The starting design is a 93-residue helical minibinder modelled against a site-specific integrase from Pseudomonadota, possibly a single domain of that protein.

Target sequence: MGHPLAWAYVRFAIETAMRRGEILSLRWRDAFLSQGCVHIPKTKNGRPRTVPLTDEAIDVLKALRPQGEYVFPIDIHALRWAWTTACKRASIEDLRLHDLRHEGVSRLLELGLSPPEVATVSGHLTLSQLMRYTHPDAQRIRAKLAGRRTGQSVD

Starting binder sequence: GYAALIEAYRRAKRDPADGDDYEYREDELIHDLLKAAGEHPDDEAVVDVGIEILEEMIPRSALAALSRDDLRRILAATDADEIERIIDEAARQ

The binder sits on a surface rich in positive charge. Its helix 2 lays acidic side chains against the target's R19, R20, R80, R96 and R101, and also touches the target's H98. The end of binder helix 3 and the following loop rest on the target's H77, R80 and W81, while helix 6 meets the target's W81, K88 and R89.

All structures and outcomes here are computed predictions, and none has been tested by experiment. Each trial alters the best design so far, called the incumbent, and is compared with it. Changes always name binder residues.

Trial 1. Introduce Y24R and what you get is a large decline in predicted binding. In helix 2, Y24 packs against the target's H98; with arginine there, the model cannot place the binder reliably. Trading a ring for a positive charge may be costly on this basic surface, at least with the neighbouring residues as they stand.

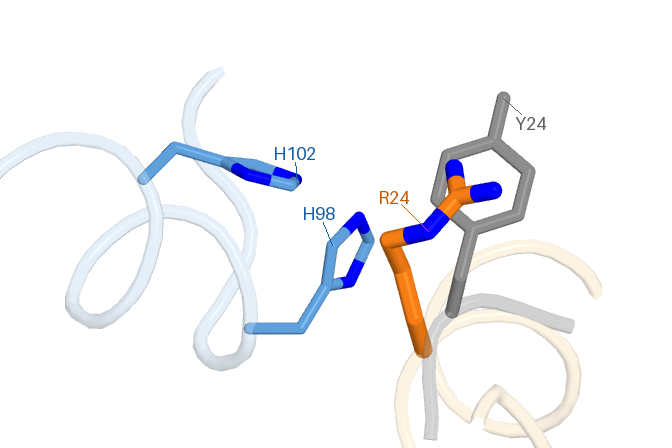
Y24R overlaid on the incumbent's pose near target H98 and H102, with the old side chain gray, the new one orange and target residues blue. These views use one predicted model apiece and draw its polar contacts as dashes; the discussion ignores those that don't recur across predictions.

Trial 2. As a result of D27Q, much of the predicted affinity is lost. D27, in helix 2, forms salt bridges with the target's R20 and R80, touches its H98 and hydrogen-bonds to that residue's backbone. The variant has no dependable pose. Glutamine can hydrogen-bond but is longer and neutral, so it probably cannot hold the arginines as aspartate does.

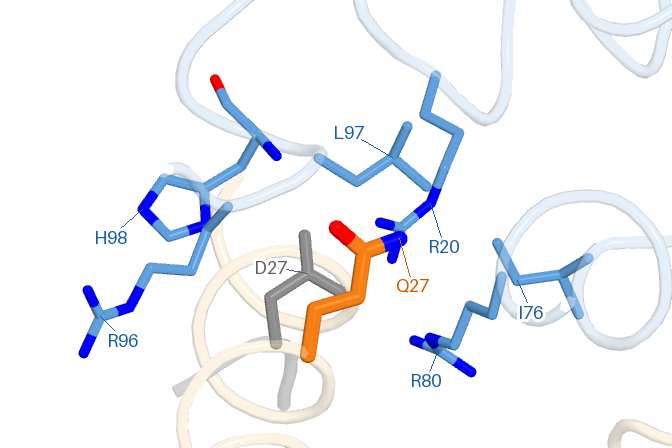
D27Q overlaid on the incumbent's pose, with target R20, R80, R96 and H98.

Trial 3. The modelled affinity of the E84L variant, set against the incumbent, comes out far behind. E84, in helix 6, pairs with the target's R89. Leucine offers that arginine no countercharge, which may be why no convincing complex emerges.

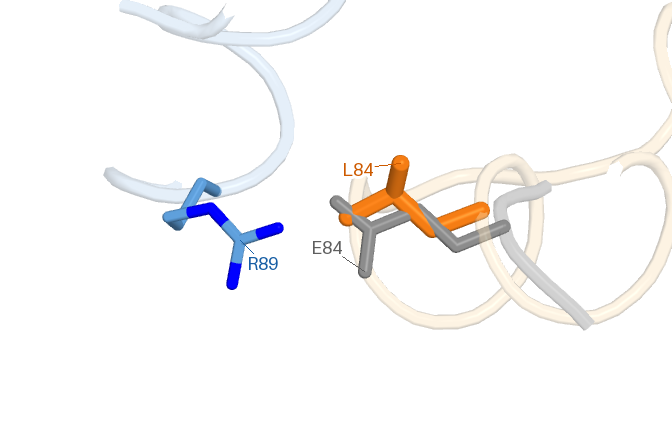
E84L overlaid on the incumbent's pose, beside target R89.

Trial 4. What D20S does, basically, is reduce predicted binding sharply. Early in helix 2, D20 makes salt bridges to the target's R19 and R101. With serine, short and uncharged, the binder's placement becomes uncertain, suggesting that these arginines need an acidic partner.

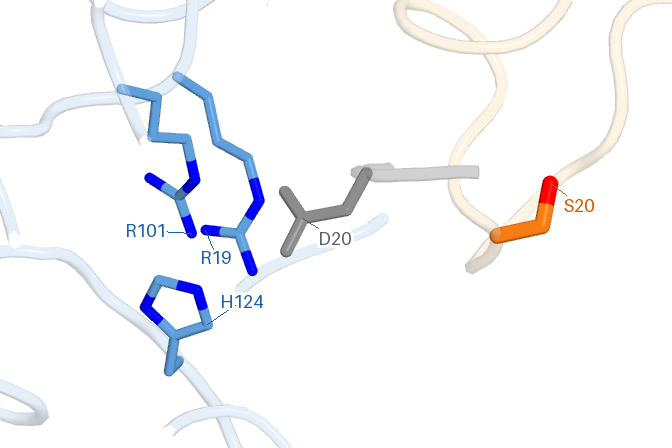
D20S overlaid on the incumbent's pose, with target R19, R101 and H124.

Trial 5. P59Y may render the binder far less potent at binding, by the model's estimate. P59 lies in the loop after helix 3, against the target's W81, and the variant does not dock with any certainty. Proline both restrains a backbone and fits neatly on an aromatic face; tyrosine may be too bulky, or may loosen the loop.

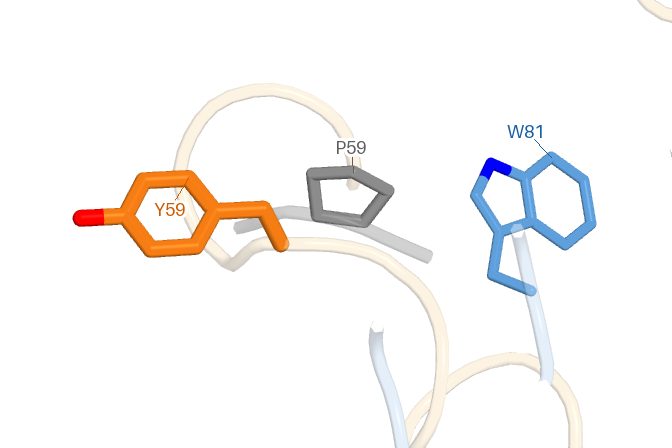
P59Y overlaid on the incumbent's pose, next to target W81.

Trial 6. Introduce M57L and the prediction is a steep decline in binding. M57, in helix 3, lies against the target's R80 and W81, whereas the leucine variant has no trustworthy pose. Both side chains are hydrophobic, so shape is the likely issue: methionine's flexible, unbranched chain can fit where branched leucine may not.

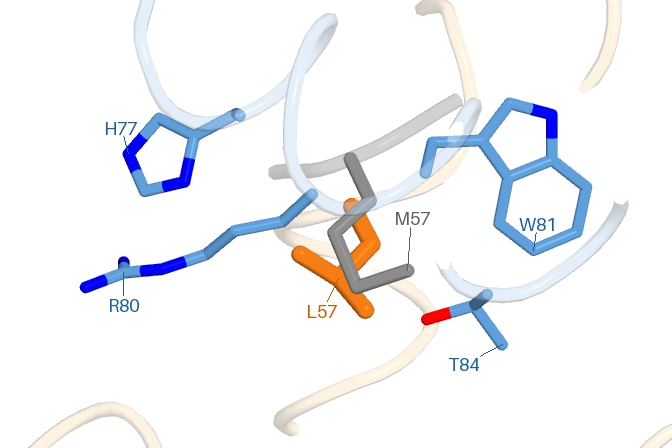
M57L among target H77, R80, W81 and T84.

Trial 7. As a result of E23D, Y24R and E28D together, a great deal of predicted affinity is gained. All lie in helix 2. E23 touches the target's R20 and hydrogen-bonds to the backbone of its R20 and G21; D23 keeps the touch and exchanges those bonds for a salt bridge with R20. E28 rests on the target's H98, whereas D28 pairs with the target's R96. The binder's R24 packs on H98 as tyrosine did, though close to the like charge of the target's R132. Elsewhere, binder D20 now packs against target R101, and binder D18 eases off target N45.

The new salt bridges are a plausible source of the gain, but no change can be credited individually. Notice that Y24R alone fared badly, so a substitution's effect can depend on its neighbours. All three changes are carried forward in the new incumbent.

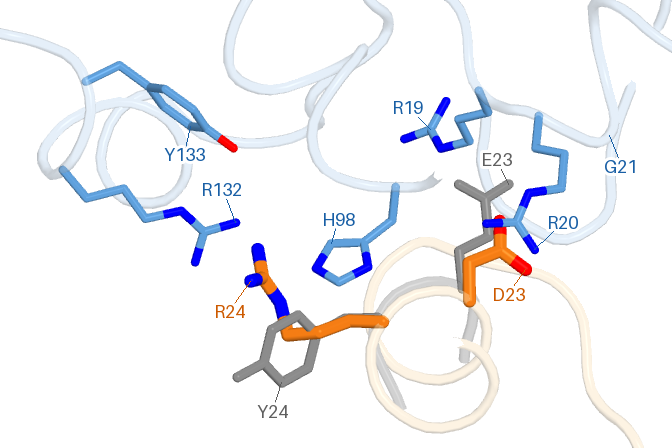
E23D and Y24R, with target R19, R20, G21, H98, R132 and Y133.

Trial 8. The predicted affinity of the variant with D18E, H31F and A80P comes out well behind the incumbent's. The binder's loop residue D18 only grazes the target's N45. Its H31, in helix 2, lies on the target's R96 and hydrogen-bonds to it and to the backbone of target E93, while A80, in helix 6, touches target R89. The variant cannot be placed reliably. Phenylalanine lacks histidine's hydrogen-bonding groups and proline can disturb a helix, but the blame cannot be divided.

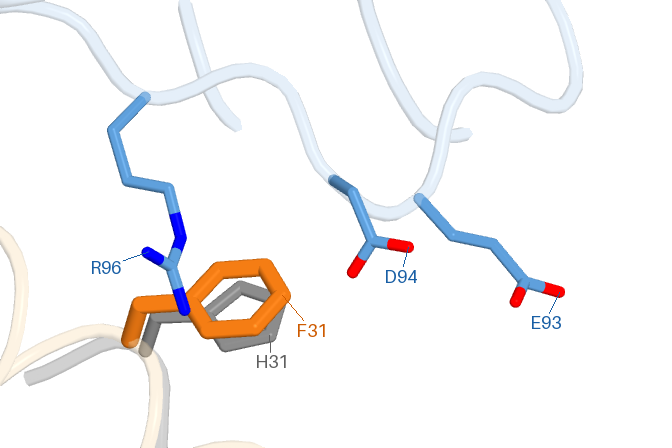
H31F beside target E93, D94 and R96.

Trial 9. What M57K does is cut predicted binding severely. Methionine's packing on the target's R80 and W81 gives way to an uncertain pose. Lysine is unbranched too, but would bring a positive charge next to R80. Taken with M57L, this suggests the site needs both methionine's shape and its nonpolar character.

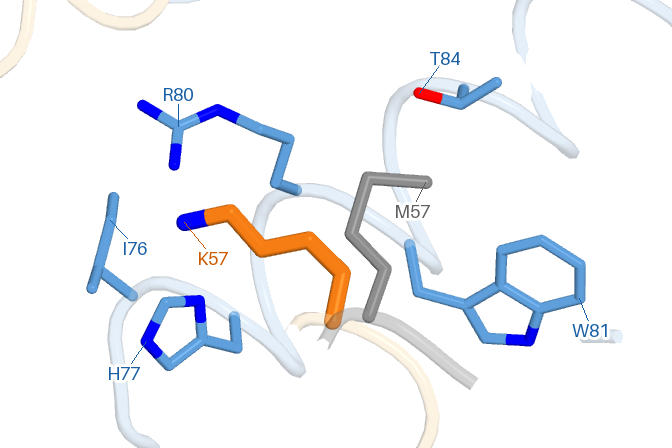
M57K overlaid on the incumbent's pose, with target H77, R80, W81 and T84.

Trial 10. D20S, E56D and I58Q may together make the binder much less potent, according to the prediction. In the incumbent, D20 pairs with the target's R101, E56 in helix 3 rests on the target's H77, and I58 in the next loop rests on its W81. No credible complex emerges for the variant. D20S was already damaging alone, so we learn little about shortening E56 or making I58 polar.

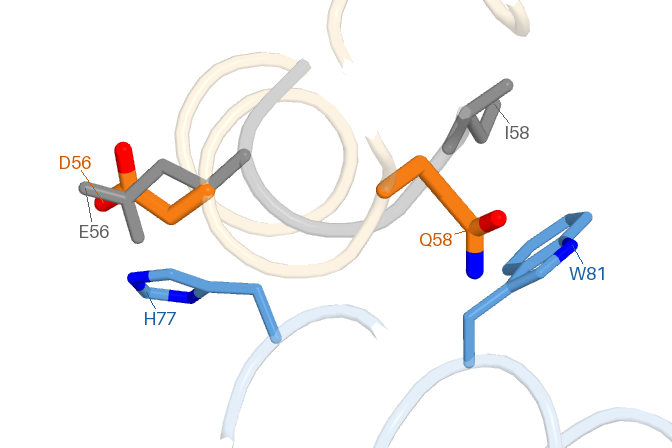
I58Q and E56D overlaid on the incumbent's pose, near target H77 and W81.

Trial 11. Introduce E84D and what you get is a clear improvement in predicted binding. Both glutamate and aspartate form the salt bridge from helix 6 to the target's R89, so the contacts alone do not explain the gain. The shorter chain may hold the pair with less freedom to give up. Beside E84L, the result suggests that the charge is essential and its reach can be tuned. E84D joins the incumbent.

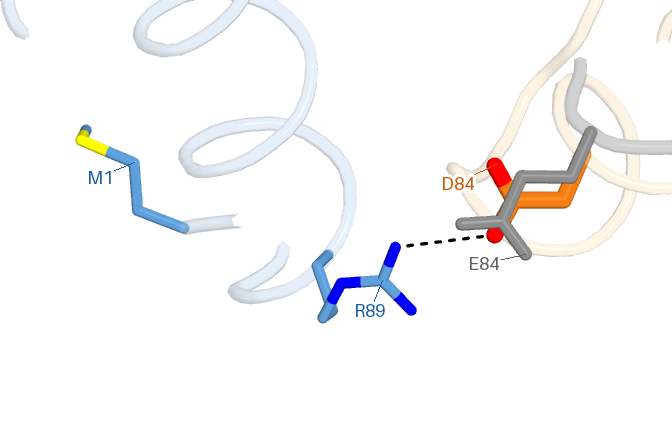
E84D with target M1 and R89.

Trial 12. As a result of E55Q, predicted affinity is neither appreciably gained nor lost. Neither side chain at this helix 3 position keeps up a contact with the target. The binder's R24 no longer sits close to the target's R132, with no evident benefit. This acid appears dispensable, and the incumbent stays.

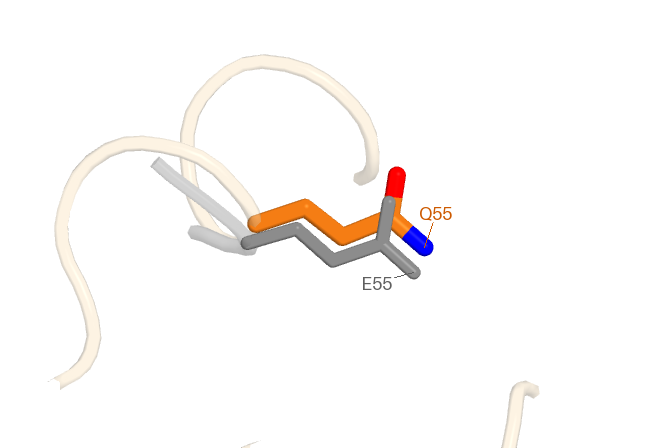
E55Q, with no target residue near enough to draw.

Trial 13. With D20N, D21N and H31F, modelled affinity comes out far behind the incumbent's. In helix 2, D20 bridges the target's R19 and R101 and packs on its H98 and R101, D21 has no lasting target contact, and H31 bonds to the target's E93 and R96. The variant's pose is unreliable. Asparagine keeps aspartate's size without its charge, so losing D20's salt bridges is a reasonable suspect, but so is losing H31's hydrogen bonds.

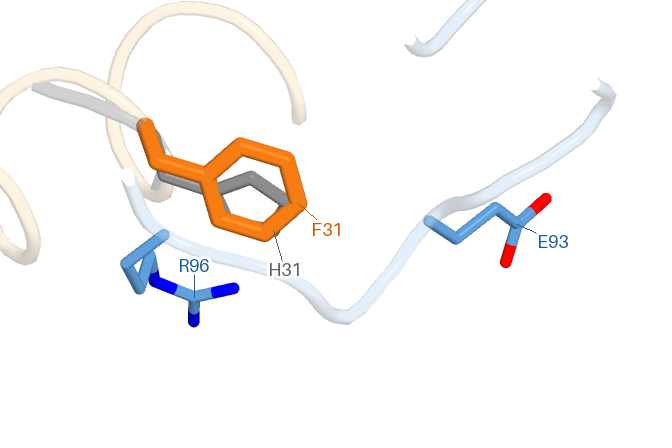
H31F overlaid on the incumbent's pose, by target E93 and R96.

Trial 14. What D20Q, L54F and A77E do together is reduce predicted binding greatly. Q20 makes no lasting contact, so D20's bridges to the target's R19 and R101 are gone, and binder D18 loses a backbone hydrogen bond to target N45. In helix 3, F54 packs on the target's W81, which leucine only brushes. The binder's loop position 77 keeps its backbone hydrogen bond to target K88. The added packing evidently does not rescue the set; the lost charge at position 20 is the likeliest cause, given D20S.

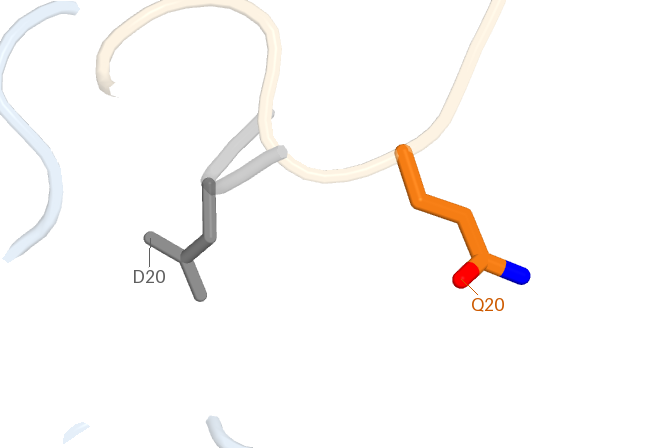
D20Q with the old binder overlaid on the new pose and no target residue near enough to draw.

Trial 15. R24T, E26K and E56A may leave the binder far less potent in the model. T24 still packs on the target's H98, without arginine's repulsion from target R132. In helix 2, however, E26's salt bridges to the target's R20 and R80 vanish, and K26 puts a like charge near R80. A56 hardly reaches the target's H77, on which glutamate packs. Binder D20 gains packing on target R19 but loses it on R101, while binder D18 and D27 lose contacts with target N45 and R96, respectively. The charge reversal is the most plausible culprit, though it is not isolated.

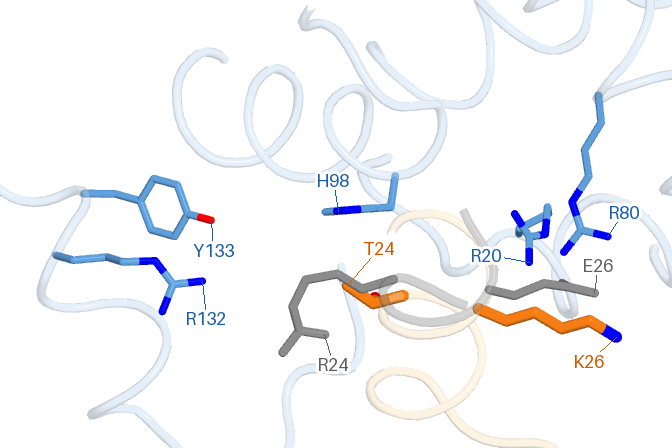
R24T and E26K, with target R20, R80, H98, R132 and Y133.

Trial 16. Introduce D15E and what you get is essentially no shift in predicted binding. This loop position makes no sustained target contact with either acid, and the charge is conserved. The incumbent stays.

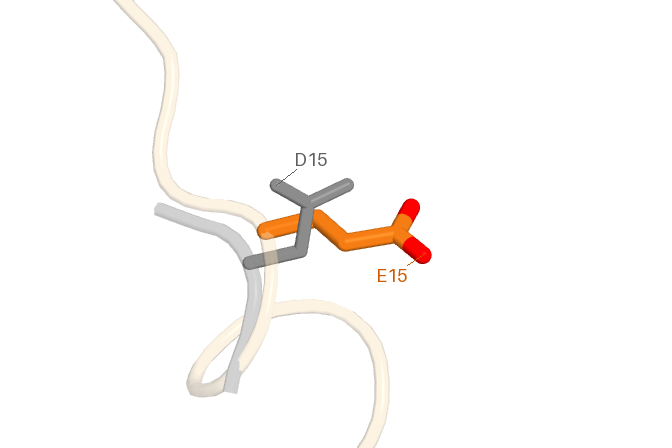
D15E, with no target residue within drawing range.

Trial 17. As a result of A64E, predicted affinity is lost by a wide margin. Neither alanine nor glutamate at this helix 4 position holds a contact with the target, so the contacts give no explanation. A larger, charged side chain might disturb the binder's own packing, but that is conjecture.

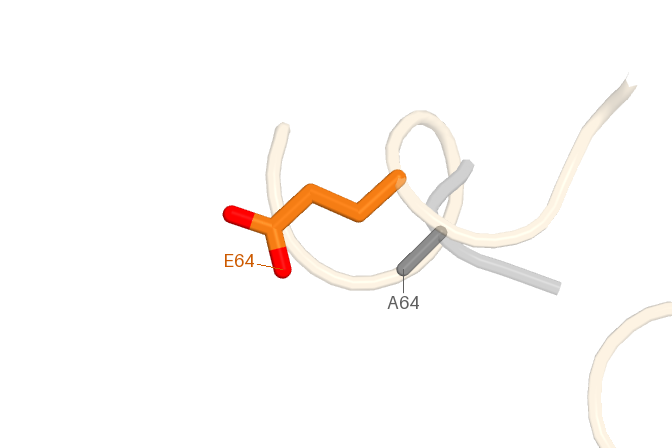
A64E, with no target residue close enough to show.

Trial 18. The predicted affinity of the variant with D23E, E26F and D79N comes out behind the incumbent's. E23 still touches the target's R20 but lacks D23's salt bridge. F26 lies on the target's R80, giving up E26's bridges to R20 and R80. In a binder loop, N79 just brushes target K88, where aspartate has no regular contact, and binder D27 stops packing on target R96. A ring can lie favourably against arginine, which may soften the loss, but it does not appear to replace the missing charge pairs.

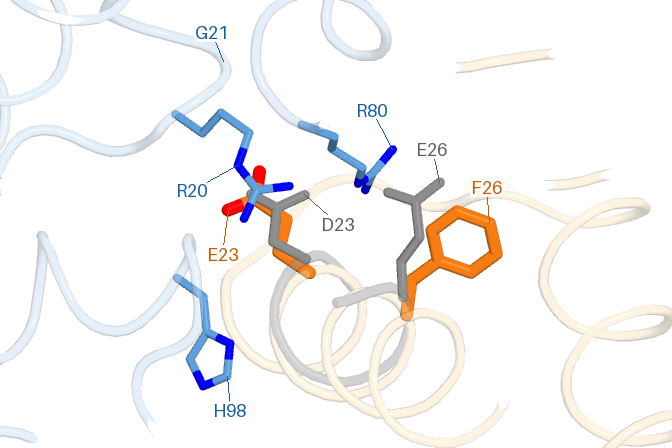
D23E and E26F, with target R20, G21, R80 and H98.

The best design overall is the one from trial 11, carrying E23D, Y24R, E28D and E84D. It has a confidently modelled interface and is predicted to bind far better than the starting design.

Final binder sequence: GYAALIEAYRRAKRDPADGDDYDRREDDLIHDLLKAAGEHPDDEAVVDVGIEILEEMIPRSALAALSRDDLRRILAATDADEIDRIIDEAARQ

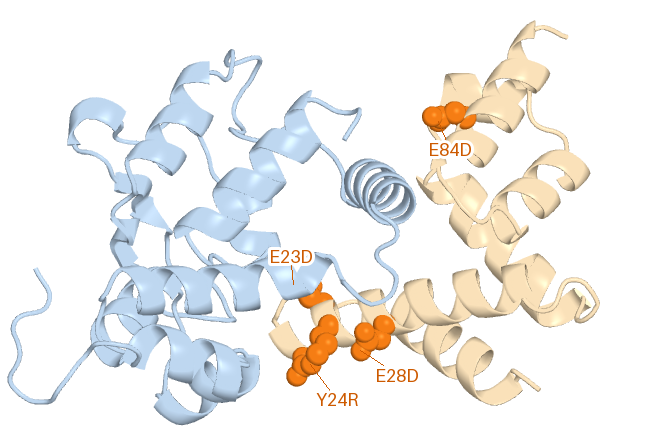
The final complex, with the target pale blue, the binder pale orange and side chains that differ from the start as orange spheres.

What the predictions favor against this target is, above all, well-placed acids facing its arginines. In binder helix 2, D20 meets the target's R19 and R101, D23 meets R20, E26 and D27 meet R20 and R80, and D28 and D32 meet R96. In helix 6, D81 and D84 meet the target's R89. Single changes support the acids at 20, 27 and 84, with aspartate preferred to glutamate at 84. The case for 23, 26 and 28, and for a hydrogen-bonding histidine at 31, rests on combined changes, and 32 and 81 were never varied.

The predictions also favor a close nonpolar fit around the target's W81, supplied by the binder's M57, I58, P59 and I83, with methionine at 57 and proline at 59 preferred to the replacements tried. They disfavor neutralizing interface acids, placing lysine beside the target's R80, and introducing arginine at binder position 24 without the accompanying aspartates at 23 and 28. Away from the interface, mild substitutions at binder positions 15 and 55 are tolerated, but glutamate at 64 is not, so a position that does not touch the target is not necessarily free to change.